Student: What is the target, and where does the binder sit?

Tutor: It is the RNA chaperone Hfq from Desulfovibrio piger. The binder, an antibody Fv, covers a site formed mainly by a helix near the N-terminus and a strand at the C-terminus.

Student: Here is the target sequence: MRAQTSEDTFSRLAEKFEGKEVRVYLANGAILSGRITFKDGWVEVTEVRGGKSSLCNLNHVISISRM

And the starting design, numbered sequentially along each chain: VH: QVQLPESGPRLVKPSETLSLTCSVSGESITNILFDWTWIRQHPGKGLEWIGNIHGSGRINYSPSLKTRLTISIDTSKNQFYLRLNSATAADTAVYYCARTPDPLVVFLNRDYEPGVWGQGTTVTVSS VL: DIVMTQSPLSLPVTPGEPASISCRSSQSLVDDFDINLLDWYLQKPGQSPQLLIYLASNRDSGVPDRFSGSGSGTYFTLKISRVEAEDVGVYYCMQSLEPPYTFGQGTKVEIK

The two are predicted to dock like this:
Amino acid sequence: MRAQTSEDTFSRLAEKFEGKEVRVYLANGAILSGRITFKDGWVEVTEVRGGKSSLCNLNHVISISRM
Amino acid sequence: QVQLPESGPRLVKPSETLSLTCSVSGESITNILFDWTWIRQHPGKGLEWIGNIHGSGRINYSPSLKTRLTISIDTSKNQFYLRLNSATAADTAVYYCARTPDPLVVFLNRDYEPGVWGQGTTVTVSS
Amino acid sequence: DIVMTQSPLSLPVTPGEPASISCRSSQSLVDDFDINLLDWYLQKPGQSPQLLIYLASNRDSGVPDRFSGSGSGTYFTLKISRVEAEDVGVYYCMQSLEPPYTFGQGTKVEIK
Repeated sequence: MRAQTSEDTFSRLAEKFEGKEVRVYLANGAILSGRITFKDGWVEVTEVRGGKSSLCNLNHVISISRM
Repeated sequence: QVQLPESGPRLVKPSETLSLTCSVSGESITNILFDWTWIRQHPGKGLEWIGNIHGSGRINYSPSLKTRLTISIDTSKNQFYLRLNSATAADTAVYYCARTPDPLVVFLNRDYEPGVWGQGTTVTVSS
Repeated sequence: DIVMTQSPLSLPVTPGEPASISCRSSQSLVDDFDINLLDWYLQKPGQSPQLLIYLASNRDSGVPDRFSGSGSGTYFTLKISRVEAEDVGVYYCMQSLEPPYTFGQGTKVEIK
């Protein structure tokens, strides 16, 4: 039985950032900065100042980096 | 496509400065997802990391070379540079510039190409 | 400095057969995000190195599925499920946990 290496790898790596302040680079060129929360194939990035949240599909995330 | 040709003198006299330029095309050298890296390979030997400059400007040097080494960037020319003072025969090598992934960044999109290397340039320091 | 030790240093292979290269570090390569900062490179004959695998298990763009990386902490493995003639060259592991970033000695893969 083949392991789900790419999807499992994404999920496990992305979960290591849960609740952390990160920078998220999206496929459309947008960059989101804030605290990340993962929700069933979606990510929510909440700006540290003002608490404004953006919700994006995990499939549109190119990369995640710590601040 | 991103390309990183290296250029500079191929022969350097002992005690003089080894100077190389990496000309980046196909993207901005200020991209914060990457490190802009110098690596060398001595004849018949493996790879040695020399240092890097991050798209944000942060610089790291190999401690063994740090006292002689300067890495710098010119964003208007989209180039980064290597200067190694007081060259000796031990500095003879093939020098590569590379775009390497920032270790703090996790790429989730497999189609994104974080690792790109130049062709390398041979520098000989004659004794 | 973190020392990277590869095994074997020479690996003759028959096309179509699997290959495995190990890389051991003198200290754990796990960062404070529980991410292993270990990359694999291939230098084909007469060419510059190319990134194959980053962060232990993630293939770079355009790298065939026959290449896989695994491991954590101080021990890592690169596997080629079926070696092709174009896979010959020298394979290097490299740690990027802390400067100076250091490479293993290299593993020369060649067709026997």

Tutor: Every structure and outcome we discuss is a computed prediction, with no experimental confirmation.

Student: Heavy Val106 lies against target Leu13 and Phe17 and pairs backbones with Ile64. Light Asp34 salt-bridges target Lys16, and light Ile35 touches Leu13 and Phe17. Could heavy Val106→Ile + light Asp34→Glu + light Ile35→Phe give a tighter hold?

Tutor: No, the predicted hold is looser, with no reliable pose. All three side chains grow, so crowding against the helix is possible.

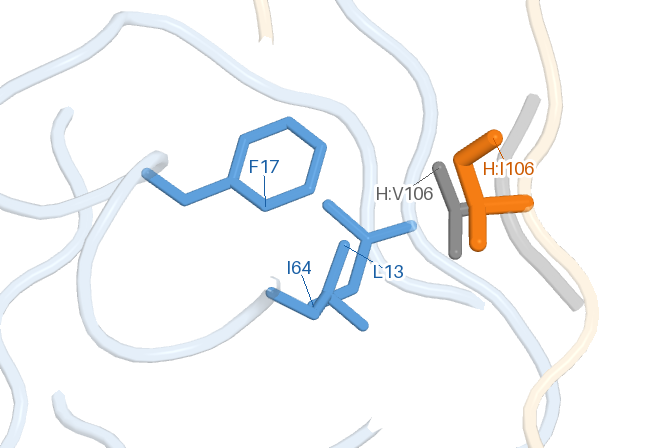
Heavy Val106→Ile, old side chain gray and new orange, with target Leu13, Phe17 and Ile64 in blue. Dashes in these pictures mark polar contacts in a single prediction; some don't hold up in repeat predictions, and the text doesn't count them.

Student: Heavy Leu104 grazes target Ile64, Ser65 and Arg66, while light Asp32 and Asp34 pair with target Arg66 and Lys16. Does heavy Leu104→Phe + light Asp32→Pro + light Asp34→Leu tighten or loosen the complex?

Tutor: It loosens the modelled complex and leaves the placement uncertain. Removing two acids that face positive charges is a plausible cause.

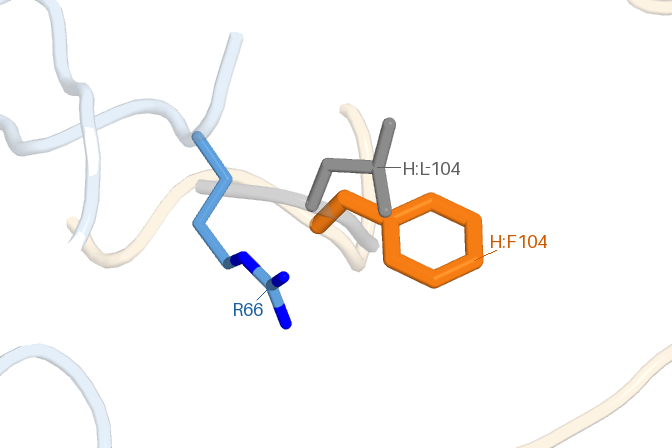
Heavy Leu104→Phe with target Arg66.

Student: Light Phe33 rests on target Phe17, Lys20 and Arg66. Is light Phe33→Leu tolerated without loss of affinity?

Tutor: No, predicted affinity drops, so the starting design stays. The ring may help in this setting, but there is no dependable pose to show how.

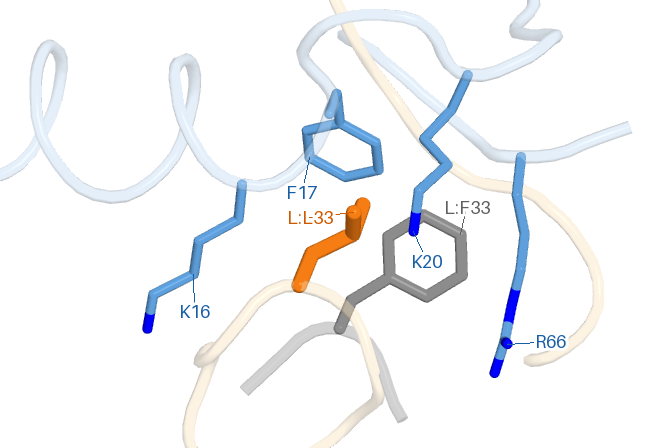
Light Phe33→Leu laid onto the earlier pose, with target Lys16, Phe17, Lys20 and Arg66.

Student: Heavy Leu108 contacts target Phe10, Val61 and Ile64 and pairs backbones with Ile62. Light Asn58 skims target Thr9 and Leu13, and heavy Leu104 the strand's end. What's the verdict on heavy Leu104→Asn + heavy Leu108→Asn + light Asn58→Ser?

Tutor: Favorable: predicted binding is far stronger, and all three edits carry forward. Heavy Asn104 packs against and hydrogen-bonds with target Arg66. Heavy Asn108 keeps the Ile62 pairing, touches Phe10 and bonds to Val61's backbone. Heavy Arg110 gains a salt bridge to target Glu7, though heavy Asn109 loses its backbone bond to Ile62. Light Ser58 remains peripheral, so the likeliest explanation is that short amides satisfy exposed backbone groups, although no edit is isolated.

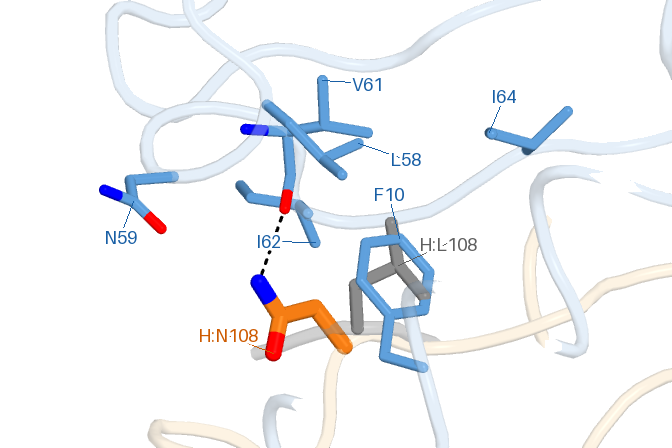
Heavy Leu108→Asn with target Phe10, Leu58, Asn59, Val61, Ile62 and Ile64.

Student: Heavy Arg110 now pairs with target Glu7 and bonds to Asn59's backbone. Does heavy Arg110→Lys outperform the best design so far?

Tutor: No, they are predicted to perform alike, and arginine stays. Lysine keeps the Asn59 bond but loses Glu7, suggesting that this salt bridge contributes little.

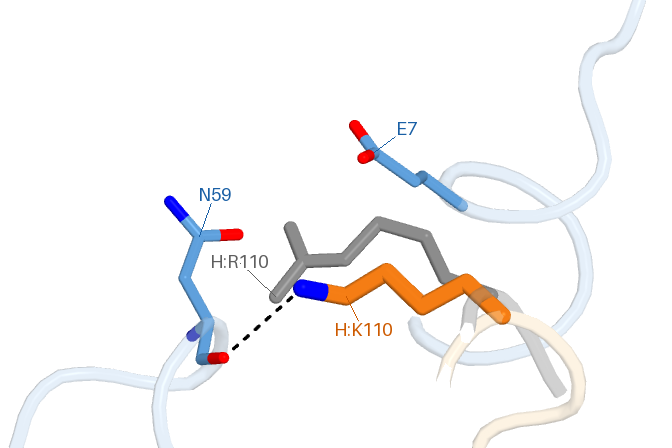
Heavy Arg110→Lys with target Glu7 and Asn59.

Student: Heavy Asn108 bonds to target Val61 and Ile62. Light Phe33 covers target Phe17, Lys20 and Arg66, and light Ile35 meets Lys16 and Phe17. Could heavy Asn108→Phe + light Phe33→Trp + light Ile35→Asp tighten the hold?

Tutor: No, the computed hold is looser, and the pose shifts. Light Trp33 adds target Val22 and light Asp35 salt-bridges Lys16, but heavy Phe108 lies on Ser63 without the former hydrogen bonds. Heavy Val106 also leaves target Phe10 and Leu13. Those losses probably outweigh the gains.

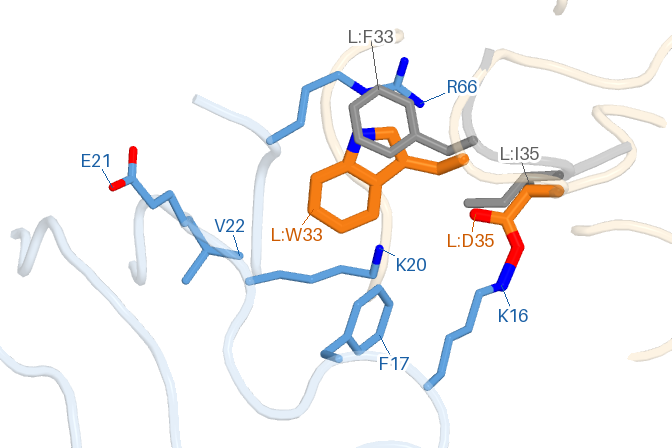
Light Phe33→Trp + light Ile35→Asp, the old binder laid onto the new pose, with target Lys16, Phe17, Lys20, Val22 and Arg66.

Student: Heavy Asn31 has no lasting contact, heavy Ile32 touches target Tyr25, and light Phe33 sits as before. Does heavy Asn31→Ser + heavy Ile32→Leu + light Phe33→Leu tighten or loosen the complex?

Tutor: It tightens the modelled complex and becomes the best design so far. Heavy Ser31 stays uninvolved, heavy Leu32 only brushes target Arg23 and Tyr25, and light Leu33 retains Phe17, Lys20 and Arg66. These contacts don't explain the gain. The same light edit hurt the starting design, so its effect seems to depend on context.

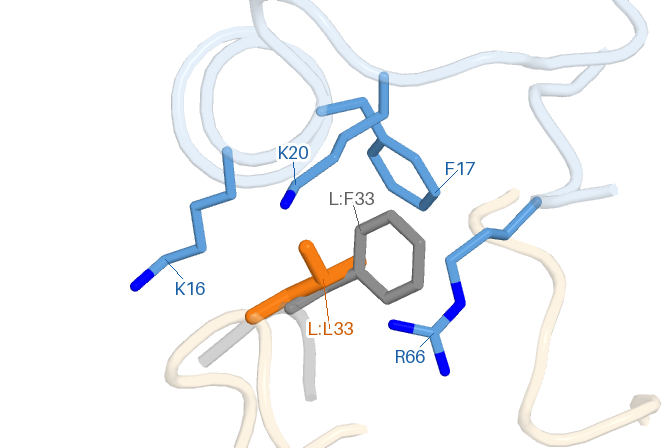
Light Phe33→Leu with target Lys16, Phe17, Lys20 and Arg66.

Student: Heavy Asn104 pairs backbones with target Arg66, while heavy Asn109 and light Ser57 graze target Ser6 and Thr9, respectively. Is heavy Asn104→Ala + heavy Asn109→Leu + light Ser57→Lys tolerated?

Tutor: No, predicted affinity falls sharply, and no trustworthy pose emerges. Losing two amides or placing lysine beside the helix could each be responsible.

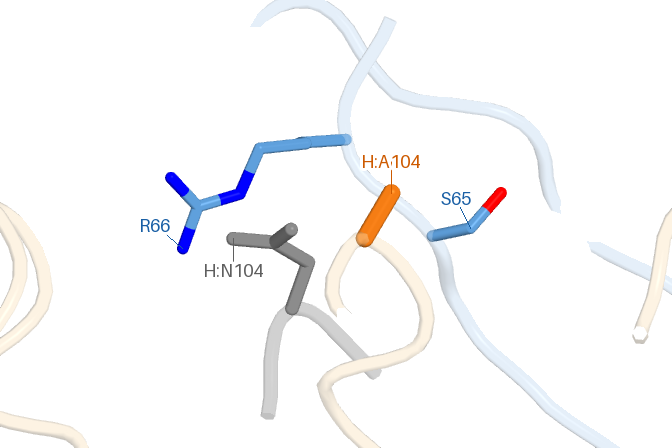
Heavy Asn104→Ala with target Ser65 and Arg66.

Student: Heavy Asn104 and light Asp32 engage target Arg66, and heavy Asn108 engages Phe10, Val61 and Ile62. What's the verdict on heavy Asn104→Gln + heavy Asn108→Val + light Asp32→Trp?

Tutor: Unfavorable: predicted binding is much weaker, with the pose unresolved. Valine's side chain cannot hydrogen-bond and tryptophan cannot form the salt bridge, either of which may contribute.

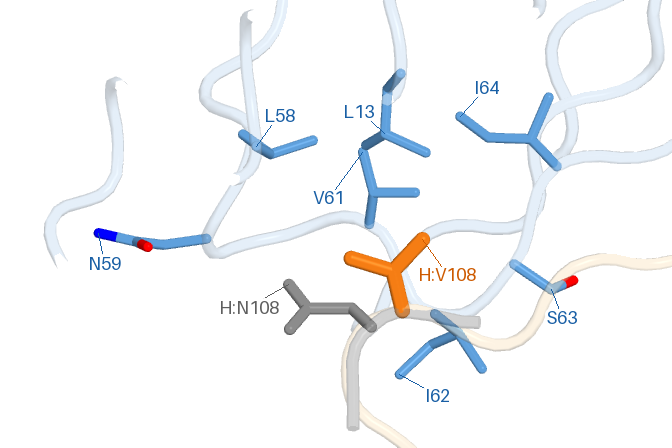
Heavy Asn108→Val with target Leu13, Leu58, Asn59 and Val61 through Ile64.

Student: Heavy Leu33 touches target Tyr25, light Leu33 spans target Phe17, Lys20 and Arg66, and light Asp34 pairs with Lys16. Does heavy Leu33→Phe + light Leu33→Val + light Asp34→Ala outperform the best design so far?

Tutor: No, it underperforms in the prediction. Heavy Phe33 keeps Tyr25, but light Val33 no longer reaches Arg66, and light Ala34 keeps only its backbone bond to Lys16. Shorter reach and the missing charge are likely costs.

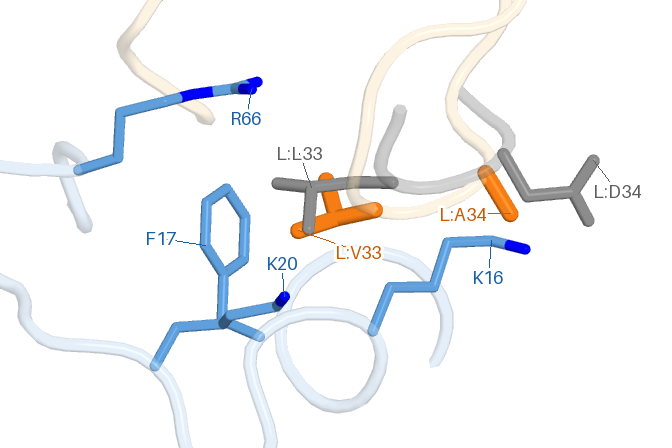
Light Leu33→Val + light Asp34→Ala with target Lys16, Phe17, Lys20 and Arg66.

Student: Heavy Arg110 still salt-bridges target Glu7. Could heavy Arg110→Lys give this newer design a tighter hold?

Tutor: No, the predicted hold stays similar, and arginine remains. This time lysine preserves the bridge. The result is alike with or without it, so it appears dispensable.

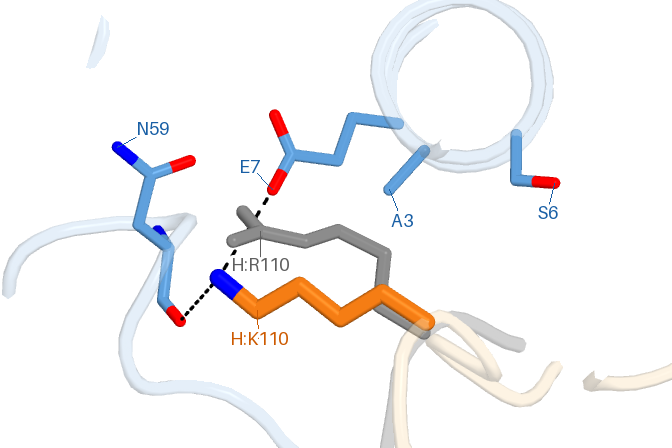
Heavy Arg110→Lys with target Ala3, Ser6, Glu7 and Asn59.

Student: Light Glu98 makes no persistent contact with the target. Does light Glu98→Gln tighten or loosen the complex?

Tutor: Neither; the modelled complex is about as tight, and the edit is not kept. Glutamine makes no steady contact either, so the charge is probably too remote to matter.

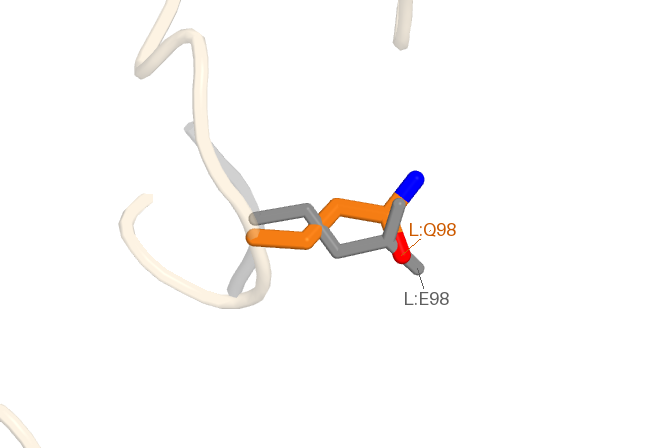
Light Glu98→Gln, with no target residue near enough to draw.

Student: Heavy Leu32 brushes target Arg23 and Tyr25, heavy Phe107 lies on target Ser63, and light Asp32 pairs with Arg66. Is heavy Leu32→Ile + heavy Phe107→Arg + light Asp32→Leu tolerated?

Tutor: No, much of the predicted affinity is lost, and the binder cannot be placed reliably. Trading a packing ring for a charge while removing a salt bridge may be too disruptive.

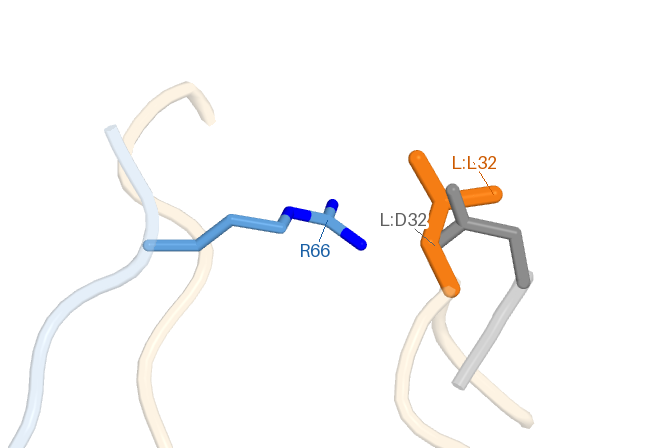
Light Asp32→Leu laid onto the earlier pose, with target Arg66.

Student: Heavy Val105 rests against target Ser65. What's the verdict on heavy Val105→Gln?

Tutor: Favorable: predicted binding is stronger, making this the best design so far. Glutamine keeps Ser65, reaches target Tyr25 and Ser63, and hydrogen-bonds to Ser63. Heavy Phe107 gains packing on target Ile62 as heavy Asn108 loses it, and heavy Arg110's salt bridge goes. This lone edit earns the credit, probably because a longer, polar side chain suits a surface rich in hydroxyls.

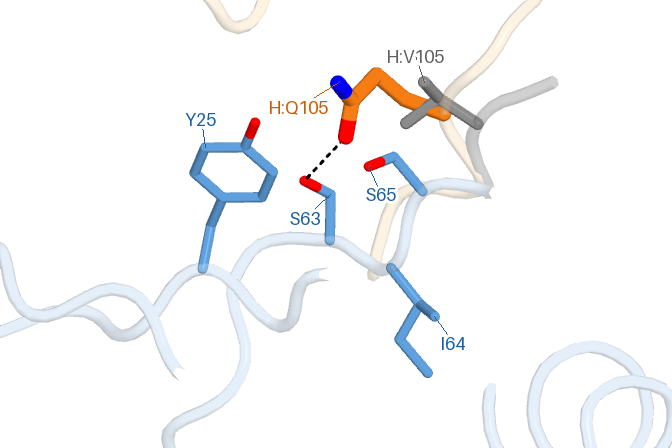
Heavy Val105→Gln with target Tyr25, Ser63, Ile64 and Ser65.

Student: Heavy Leu33 contacts target Tyr25 and Ile62, heavy Asn108 bonds to target Val61 and Ile62, and light Asp31 salt-bridges Arg66. Does heavy Leu33→Trp + heavy Asn108→Phe + light Asp31→Trp outperform the best design so far?

Tutor: No, it is predicted to underperform by a wide margin, with no settled pose. Three bulky aromatics may crowd the interface while removing polar bonds.

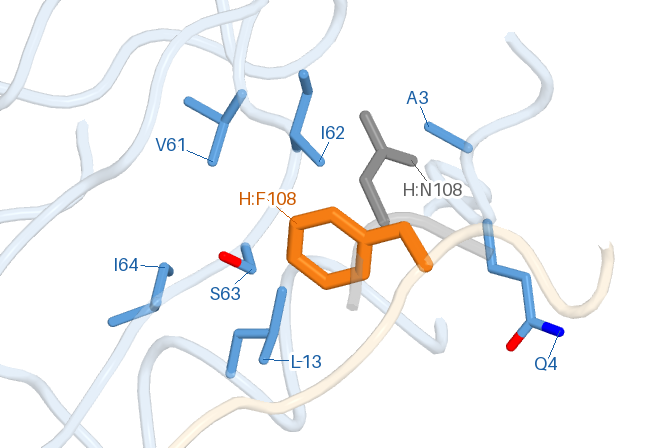
Heavy Asn108→Phe with target Ala3, Gln4, Leu13 and Val61 through Ile64.

Student: Besides those bonds, heavy Asn108 touches target Phe10. Light Ile35 leans on target Lys16, and light Ser57 hydrogen-bonds to target Asp8. Could heavy Asn108→Asp + light Ile35→Leu + light Ser57→Asp tighten the hold?

Tutor: No, the modelled hold is far looser. Heavy Asp108 keeps Phe10 and the Ile62 pairing but loses the Val61 bond. Light Leu35 adds target Phe17, and light Asp57 swaps Asp8 for a salt bridge with target Arg12. Unlike asparagine, aspartate has no side-chain donor for a backbone carbonyl, which is a plausible cause, though the other edits may share the blame.

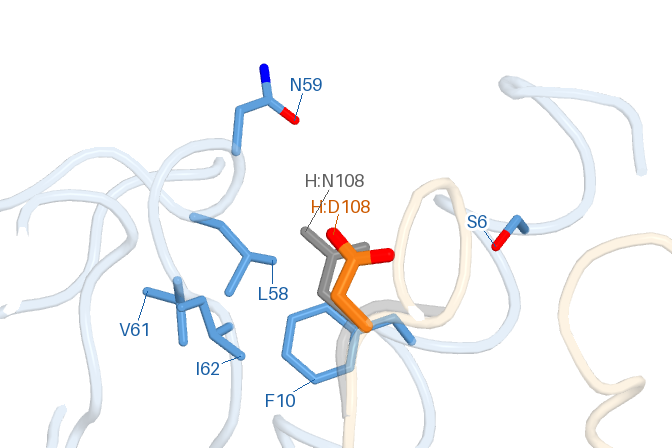
Heavy Asn108→Asp with target Ser6, Phe10, Leu58, Asn59, Val61 and Ile62.

Student: Heavy Gln105 bonds to target Ser63, heavy Asn108 to Val61 and Ile62, and light Ile35 touches Lys16. Does heavy Gln105→Thr + heavy Asn108→Leu + light Ile35→Phe tighten or loosen the complex?

Tutor: It greatly loosens the predicted complex, and the pose moves. Heavy Thr105 bonds to target Ser65 but misses Tyr25 and Ser63, while light Phe35 stays on Lys16. Heavy Leu108 packs broadly, including on target Leu13, Leu58 and Ile64, yet lacks the Val61 bond. Extra hydrophobic contact apparently cannot replace well-placed amides.

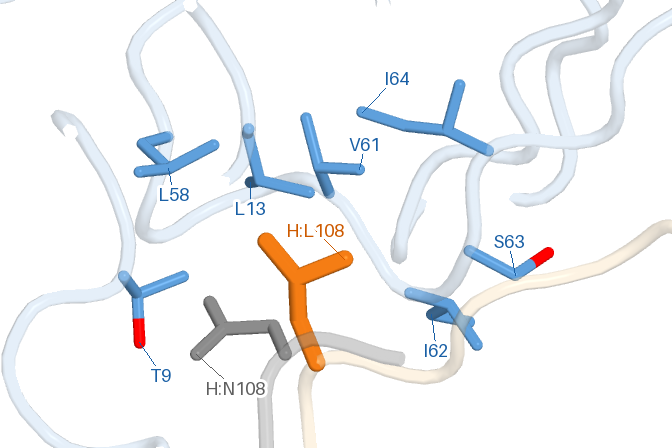
Heavy Asn108→Leu with target Thr9, Leu13, Leu58 and Val61 through Ile64.

Student: Heavy Asn108 sits by target Phe10, Val61 and Ile62, light Leu33 by Phe17, Lys20 and Arg66, and light Ser57 by Asp8. Is heavy Asn108→Trp + light Leu33→Glu + light Ser57→Lys tolerated?

Tutor: No, computed affinity drops steeply, with no credible pose to inspect. Tryptophan may be too large, and glutamate may suit target Phe17 poorly.

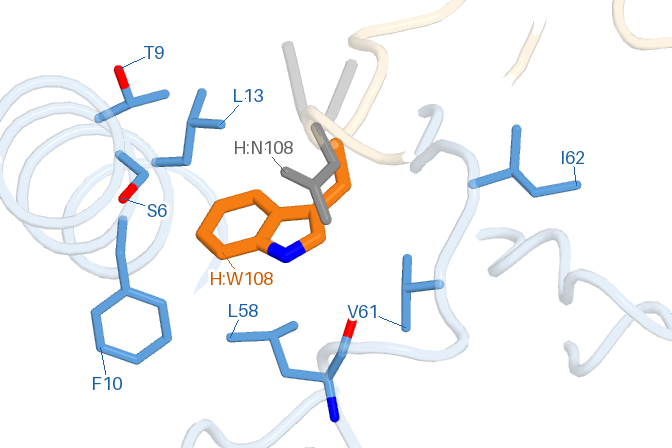
Heavy Asn108→Trp with target Ser6, Thr9, Phe10, Leu13, Leu58, Val61 and Ile62.

Student: Which design is best overall?

Tutor: The one carrying heavy Asn31→Ser + Ile32→Leu + Leu104→Asn + Val105→Gln + Leu108→Asn, with light Phe33→Leu + Asn58→Ser. It is predicted to bind far better than the start, through a confidently modelled interface.

Its sequence is: VH: QVQLPESGPRLVKPSETLSLTCSVSGESITSLLFDWTWIRQHPGKGLEWIGNIHGSGRINYSPSLKTRLTISIDTSKNQFYLRLNSATAADTAVYYCARTPDPNQVFNNRDYEPGVWGQGTTVTVSS VL: DIVMTQSPLSLPVTPGEPASISCRSSQSLVDDLDINLLDWYLQKPGQSPQLLIYLASSRDSGVPDRFSGSGSGTYFTLKISRVEAEDVGVYYCMQSLEPPYTFGQGTKVEIK

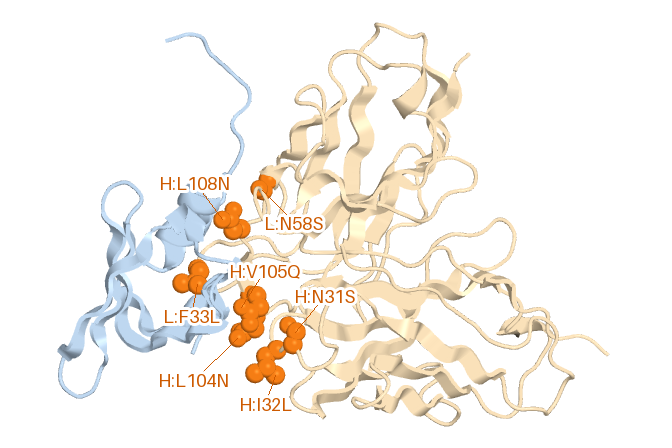
The final complex, target pale blue and binder pale orange, with side chains that differ from the start as orange spheres.

Student: So what does this target want from a binder?

Tutor: The predictions favor a heavy CDR3 that pairs backbones with target Ile62 and Ile64 and presents amides along that strand: heavy Asn104 for Arg66's backbone, heavy Gln105 for Ser63 and heavy Asn108 for Val61's backbone. Only the glutamine's benefit is isolated. Between them belong hydrophobic side chains, heavy Val106 against target Phe10, Leu13 and Phe17, and heavy Phe107 over Ile62 and Ser63. Heavy Leu33 covers target Tyr25.

On the light chain, they favor acids at 31, 32 and 34 facing target Arg66 and Lys16, hydrophobic residues at 33 and 35, and a small polar serine at 57 beside target Asp8. Heavy 110 accepts arginine or lysine, and light 98 glutamate or glutamine.

They discourage removing the acids facing Arg66 and Lys16, charging light 57, and replacing heavy Asn108 with a hydrophobic or acidic residue. Every such design loses predicted affinity, although each also carries other edits.